User: A histidine stands out among the alanines and leucines of a helical site on transmembrane protein 256 homolog, from Pentapetalae. How does this minibinder meet it?

Target: MPLSPLLPRPKLKRNQAMNPRLWHKVAAISGIAALGLGTYGSHGFKPNDPTYKQVWQTASLYHLVHTAALLAAPLTKHPNIFGGLLTAGIMAFSGTCYVVAYLEDRSYSRLAPFGGFAFIGAWASLLF

Starting binder: SEIEELELEEKSLKQQIQQIKILLALLRVVIRLLKEYLKHTNDPEDKEFIKEILKTARFMSKLAKFHLKSLKKELKKVEKELKEAKKKSSQ

Backbone model:
Amino acid sequence: MPLSPLLPRPKLKRNQAMNPRLWHKVAAISGIAALGLGTYGSHGFKPNDPTYKQVWQTASLYHLVHTAALLAAPLTKHPNIFGGLLTAGIMAFSGTCYVVAYLEDRSYSRLAPFGGFAFIGAWASLLF
Amino acid sequence: SEIEELELEEKSLKQQIQQIKILLALLRVVIRLLKEYLKHTNDPEDKEFIKEILKTARFMSKLAKFHLKSLKKELKKVEKELKEAKKKSSQ
């Protein structure tokens, strides 16, 4: 029998590599959105109650910081856990805070704490 | 009052400037790490992927620098308006 049975097994890395490329695309889309929303918040967003400008700024800060972290997800041990939890955190925390600020209605903020826990979970996932 | 509104806007702009500076610092670290990974990666497919991530990080850094420059211009404008408003209120 030739050396065919001794050839390398199909690499499981190819299946894992598909997931890391997903998180790069998500990070790129999120980064464009974050910088655009941050620019809007600085120049175009003029709420009736100025306290909502602070809410928008908090949303923008968390969005930008965790998007930069999301860009590194393909290099982590568990890209789907890290990337998934960061994405969920961005949507639940920053997303609801943007909505709260734009509509000037704090009743929409009920998901924000769960976004914070998703962020904490993402960072904790790096320990394993 | 006009003075109070301008002071709130000044504080808001200073906070936004600090936030963008933090983002730029984080992106600088990310870019440095990506360059180091690129040096030690031999597989051509992985090398191209790391280059794609590096290009995205540099693009985000460029946009953040543009936003920072715009915020600094707006802060100077607000500080000038605040000085004028305080001058009028003292007469």

Advisor: The structures and binding outcomes here are a model's in silico predictions, not measurements. That histidine, target H24, hydrogen-bonds to T56 and lies against F49 and I53, all on the binder's second helix. The first helix rests on target L61, L64, V65 and L75.

User: What does S to D at position 12 of the binder do?

Advisor: The variant ranks about the same. S12, on the first helix, hydrogen-bonds to target Q57, while aspartate loses that bond and only grazes target K53. The bond seems dispensable.

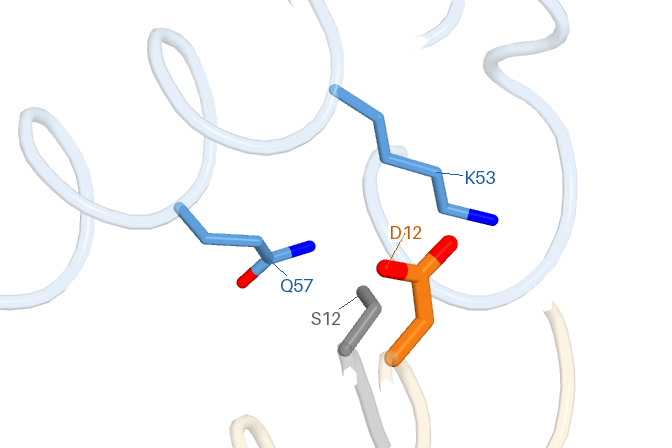
S to D at position 12 near target K53 and Q57, with the old side chain gray, the new one orange and target residues blue. These views use one predicted model apiece and draw its polar contacts as dashes; only those that persist from model to model count as bonds in the text.

User: And I to V at position 3?

Advisor: No real change is expected. Near the start of the first helix, neither side chain keeps in contact with the target.

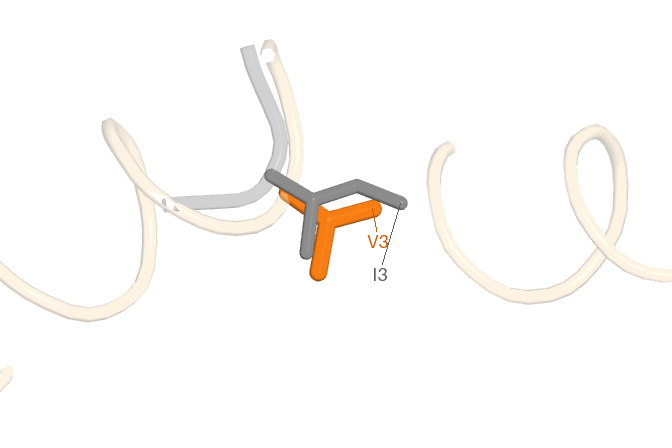
I to V at position 3, with the old binder overlaid on the new pose and no target residue close enough to draw.

User: How about A to D at position 57?

Advisor: This mutation is expected to hurt. A57, on the second helix, lightly touches target L71. The aspartate variant cannot be placed reliably, so its contacts are unknown, but a charge beside that leucine is plausibly costly.

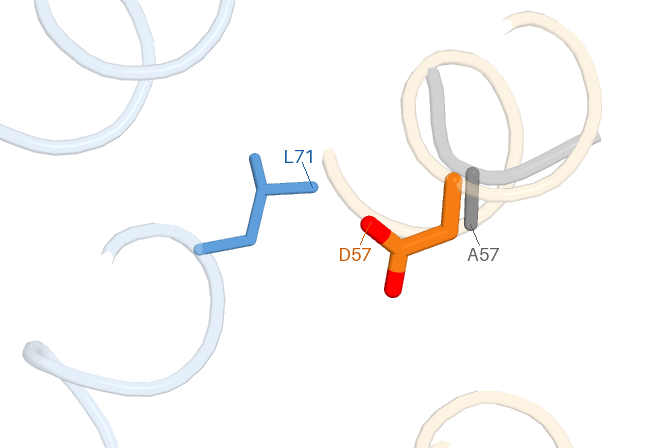
A to D at position 57, beside target L71.

User: What happens with S to A at position 12?

Advisor: The ranking holds steady. Alanine has no hydroxyl, yet it hydrogen-bonds to target Q57 through its backbone, again suggesting that the serine side chain is optional.

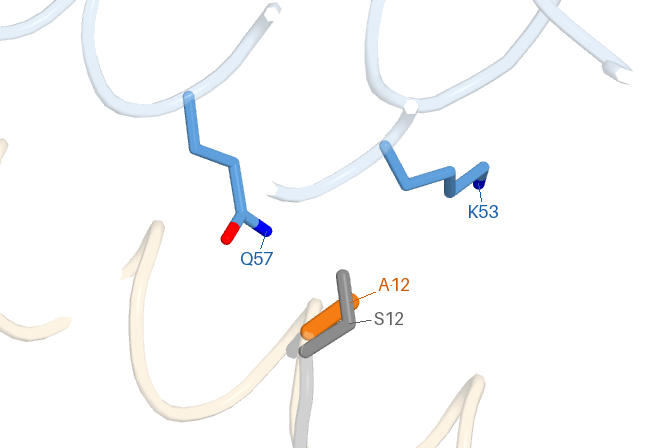
S to A at position 12, with target K53 and Q57.

User: And L to F at position 27?

Advisor: It ranks level with the parent sequence, which is still the starting binder. This first-helix leucine only brushes target A68, whereas the ring packs against it. Binder M60 also gains contact with target A28 and T67, but the added packing brings no predicted benefit.

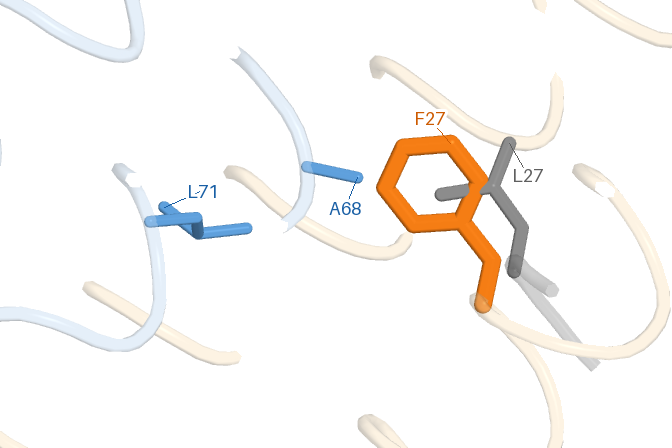
L to F at position 27, near target A68 and L71.

User: What about L to V at position 71 of the binder?

Advisor: Little difference is expected. The second-helix leucine just reaches target S42, and the shorter valine gives up that marginal contact.

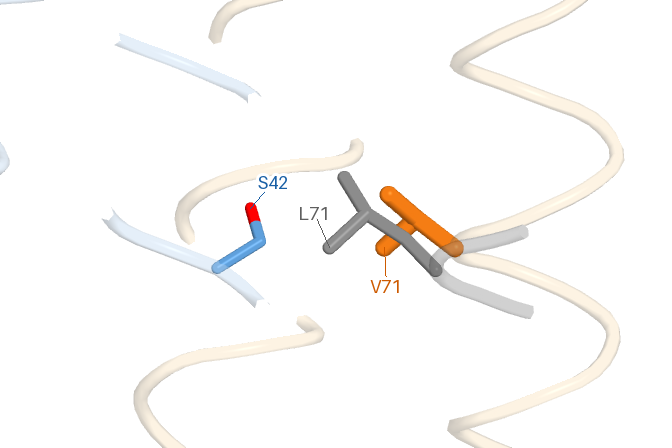
L to V at binder position 71, with target S42.

User: How does L to Y at position 34 fare?

Advisor: It ranks far better and becomes the parent sequence. L34, on the first helix, scarcely reaches target L75. Tyrosine packs against target A72 and L75 and hydrogen-bonds to the backbone of target L71. It probably suits this spot because its ring covers nonpolar surface while its hydroxyl finds a polar partner, though their separate contributions are unknown.

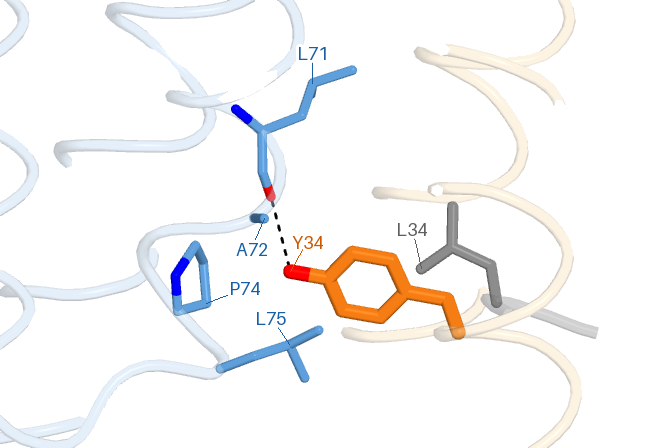
L to Y at position 34, among target L71, A72, P74 and L75.

User: With Y34 in place, what does E to Q at position 36 do?

Advisor: It leaves the ranking about where it is. Neither residue holds a target contact from this first-helix position, so the charge appears to matter little.

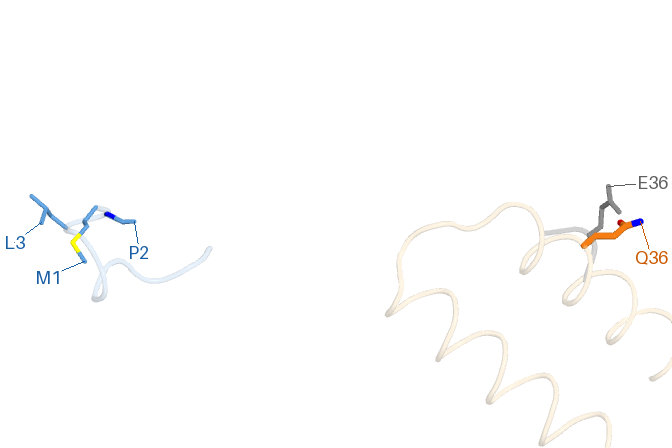
E to Q at position 36, with target M1, P2 and L3.

User: And L to K at position 33?

Advisor: That variant ranks far worse. L33, on the first helix, lightly touches target L7 and L75, and lysine keeps only the touch on L75. So small a contact change hardly explains the drop. The cost may come from putting a charge in nonpolar surroundings next to binder Y34.

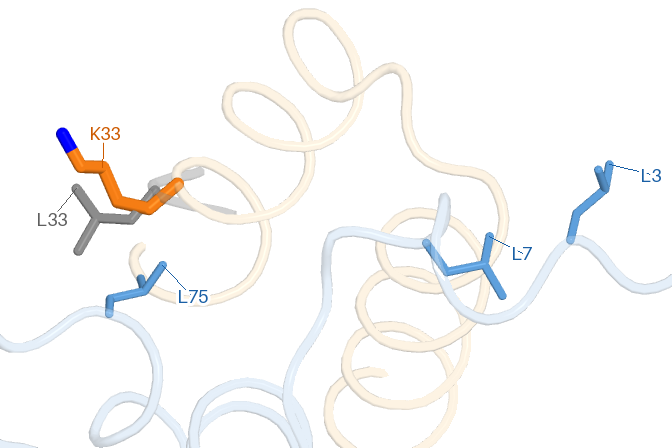
L to K at position 33, near target L3, L7 and L75.

User: What about E to D at position 36?

Advisor: It is expected to be neutral. Unlike glutamate, aspartate skims target M1, P2 and L3, but glancing contact with the end of the chain seems to add little.

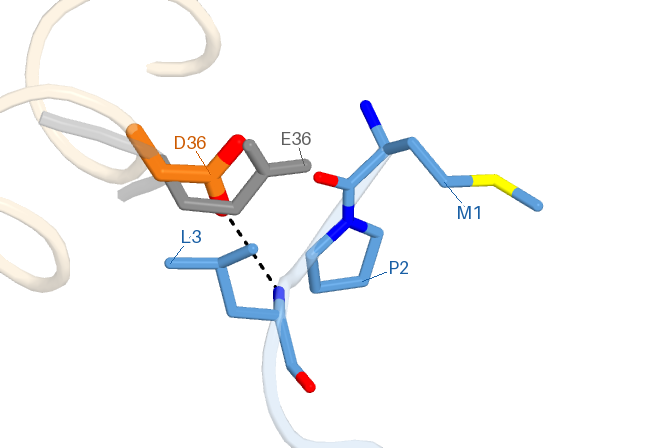
E to D at position 36, with target M1, P2 and L3.

User: How does Y to W at position 37 compare?

Advisor: It ranks about even. In the parent sequence, first-helix Y37 hydrogen-bonds to the backbone of target P8 and lies against target P8, R9, P10 and L75. Tryptophan retains only R9, while binder L33 settles onto target L75. The tyrosine's contacts may be worth little, or the L33 packing may offset their loss.

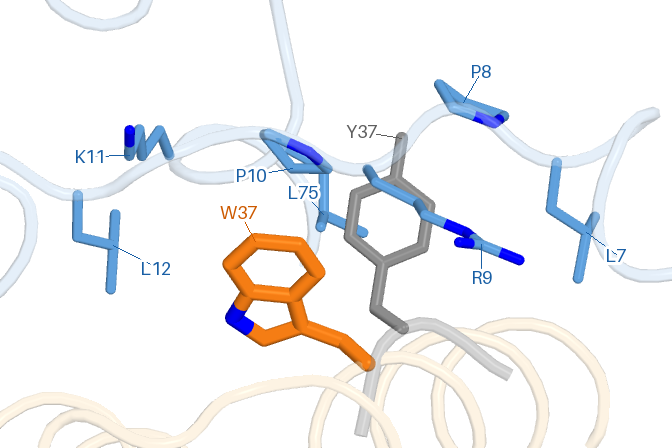
Y to W at position 37, with target L7 through L12 and L75.

User: And E to Y at position 74?

Advisor: The ranking hardly moves. Tyrosine turns a faint touch between this second-helix position and target H43 into packing, with no evident reward.

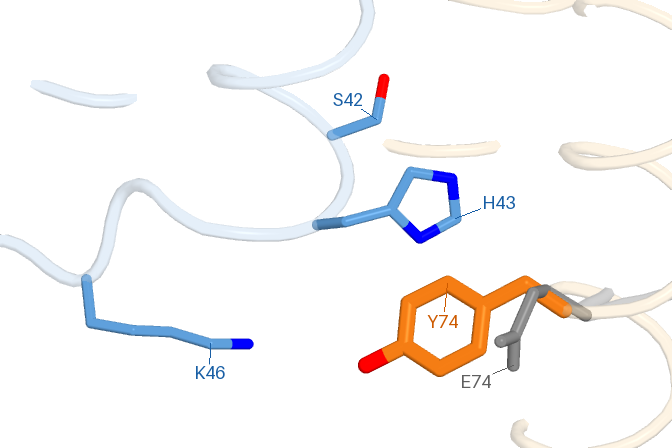
E to Y at position 74, near target S42, H43 and K46.

User: What does Y to V at position 37 do?

Advisor: It is expected to help, and V37 joins Y34 in the parent sequence. Valine gives up target P8, R9 and P10 but keeps target L75, which binder L33 now packs against too. Tryptophan brings the same L33 contact without a gain, so the likelier explanation is that a compact nonpolar side chain fits better against L75.

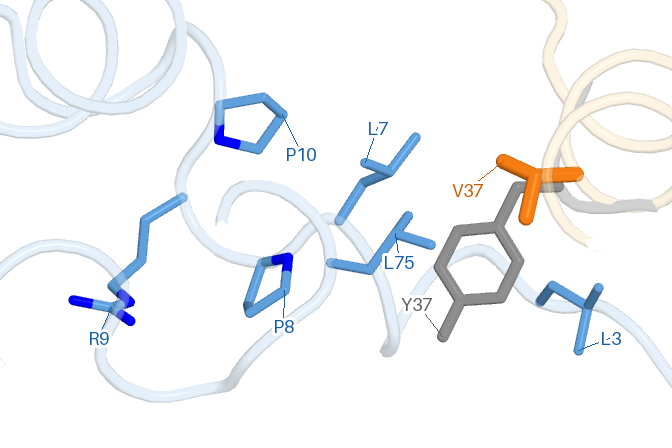
Y to V at position 37, with target P8, R9, P10 and L75.

User: How about L to F at position 23?

Advisor: This variant ranks far better, and F23 is carried forward. From the first helix, leucine rests on target L64 alone, while phenylalanine spans target L35, L64 and A68. Binder M60 also gains target A28 and T67, but it does so in the neutral variant at position 27 as well. That points to the ring filling a nonpolar space between target helices.

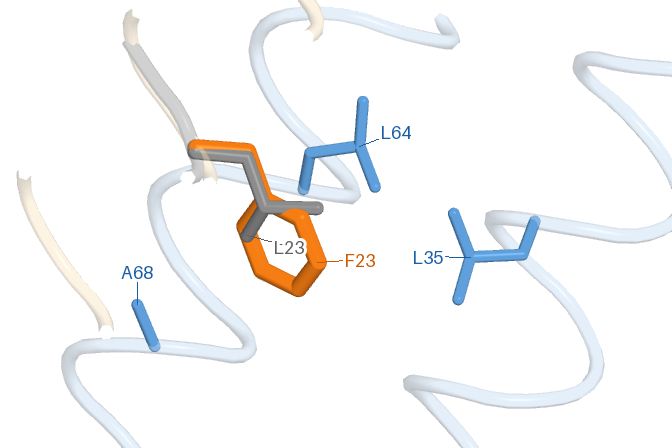
L to F at position 23, among target L35, L64 and A68.

User: And L to V at position 63?

Advisor: It is expected neither to help nor to hurt. Both side chains meet target L35 from the second helix. Binder M60 also reaches that leucine, and binder H67 gains a hydrogen bond to target S42, without a net advantage.

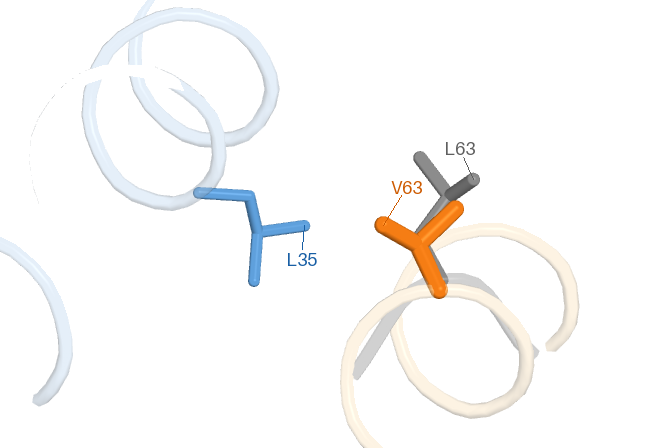
L to V at position 63, beside target L35.

User: What about H to E at position 40?

Advisor: It ranks much like the parent sequence. Neither residue makes lasting contact with the target from this spot late in the first helix.

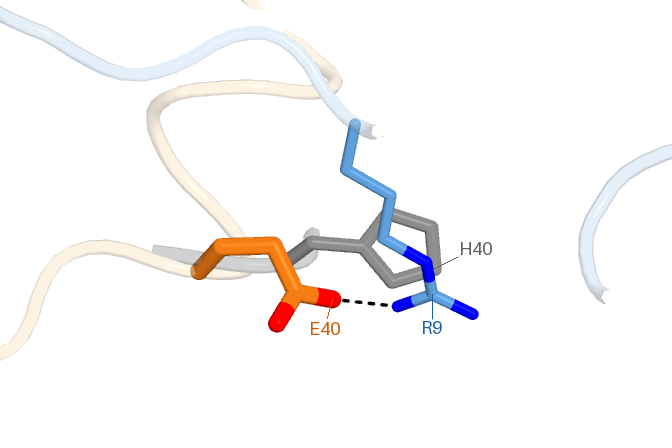
H to E at position 40, with target R9.

User: Which design comes out best overall?

Advisor: It combines L to Y at position 34, Y to V at position 37 and L to F at position 23. It ranks far better than the start, and its interface is predicted with confidence.

Final binder: SEIEELELEEKSLKQQIQQIKIFLALLRVVIRLYKEVLKHTNDPEDKEFIKEILKTARFMSKLAKFHLKSLKKELKKVEKELKEAKKKSSQ

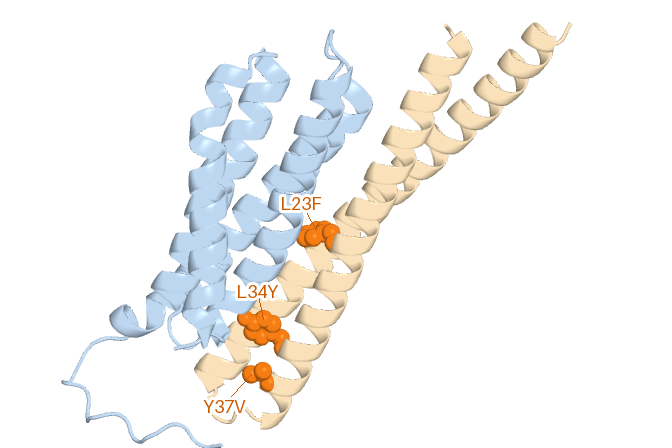
The final complex, with the target pale blue, the binder pale orange and the side chains that differ from the start as orange spheres.

User: So what does this target want from a binder?

Advisor: The predictions favor well-fitted, largely nonpolar side chains on the first helix. They call for an aromatic ring at position 23 against target L35, L64 and A68, and a tyrosine at 34 that both packs and reaches the target backbone. Around target L75, they favor leucine at 33 and a compact valine at 37.

On the second helix, binder F49, I53 and T56 surround target H24, while binder M60 and L63 cover nearby nonpolar surface. Binder Q16, Q19 and S70 add hydrogen bonds to target S42, Q57 and H43, respectively. Of these, only position 63 is varied, so the others' roles rest on modelled contacts alone.

The predictions argue against charge beside the target's leucines, as with lysine at binder position 33 or aspartate at 57. Extra bulk is no general remedy, since rings at 27 and 74 add contact without improving predicted binding.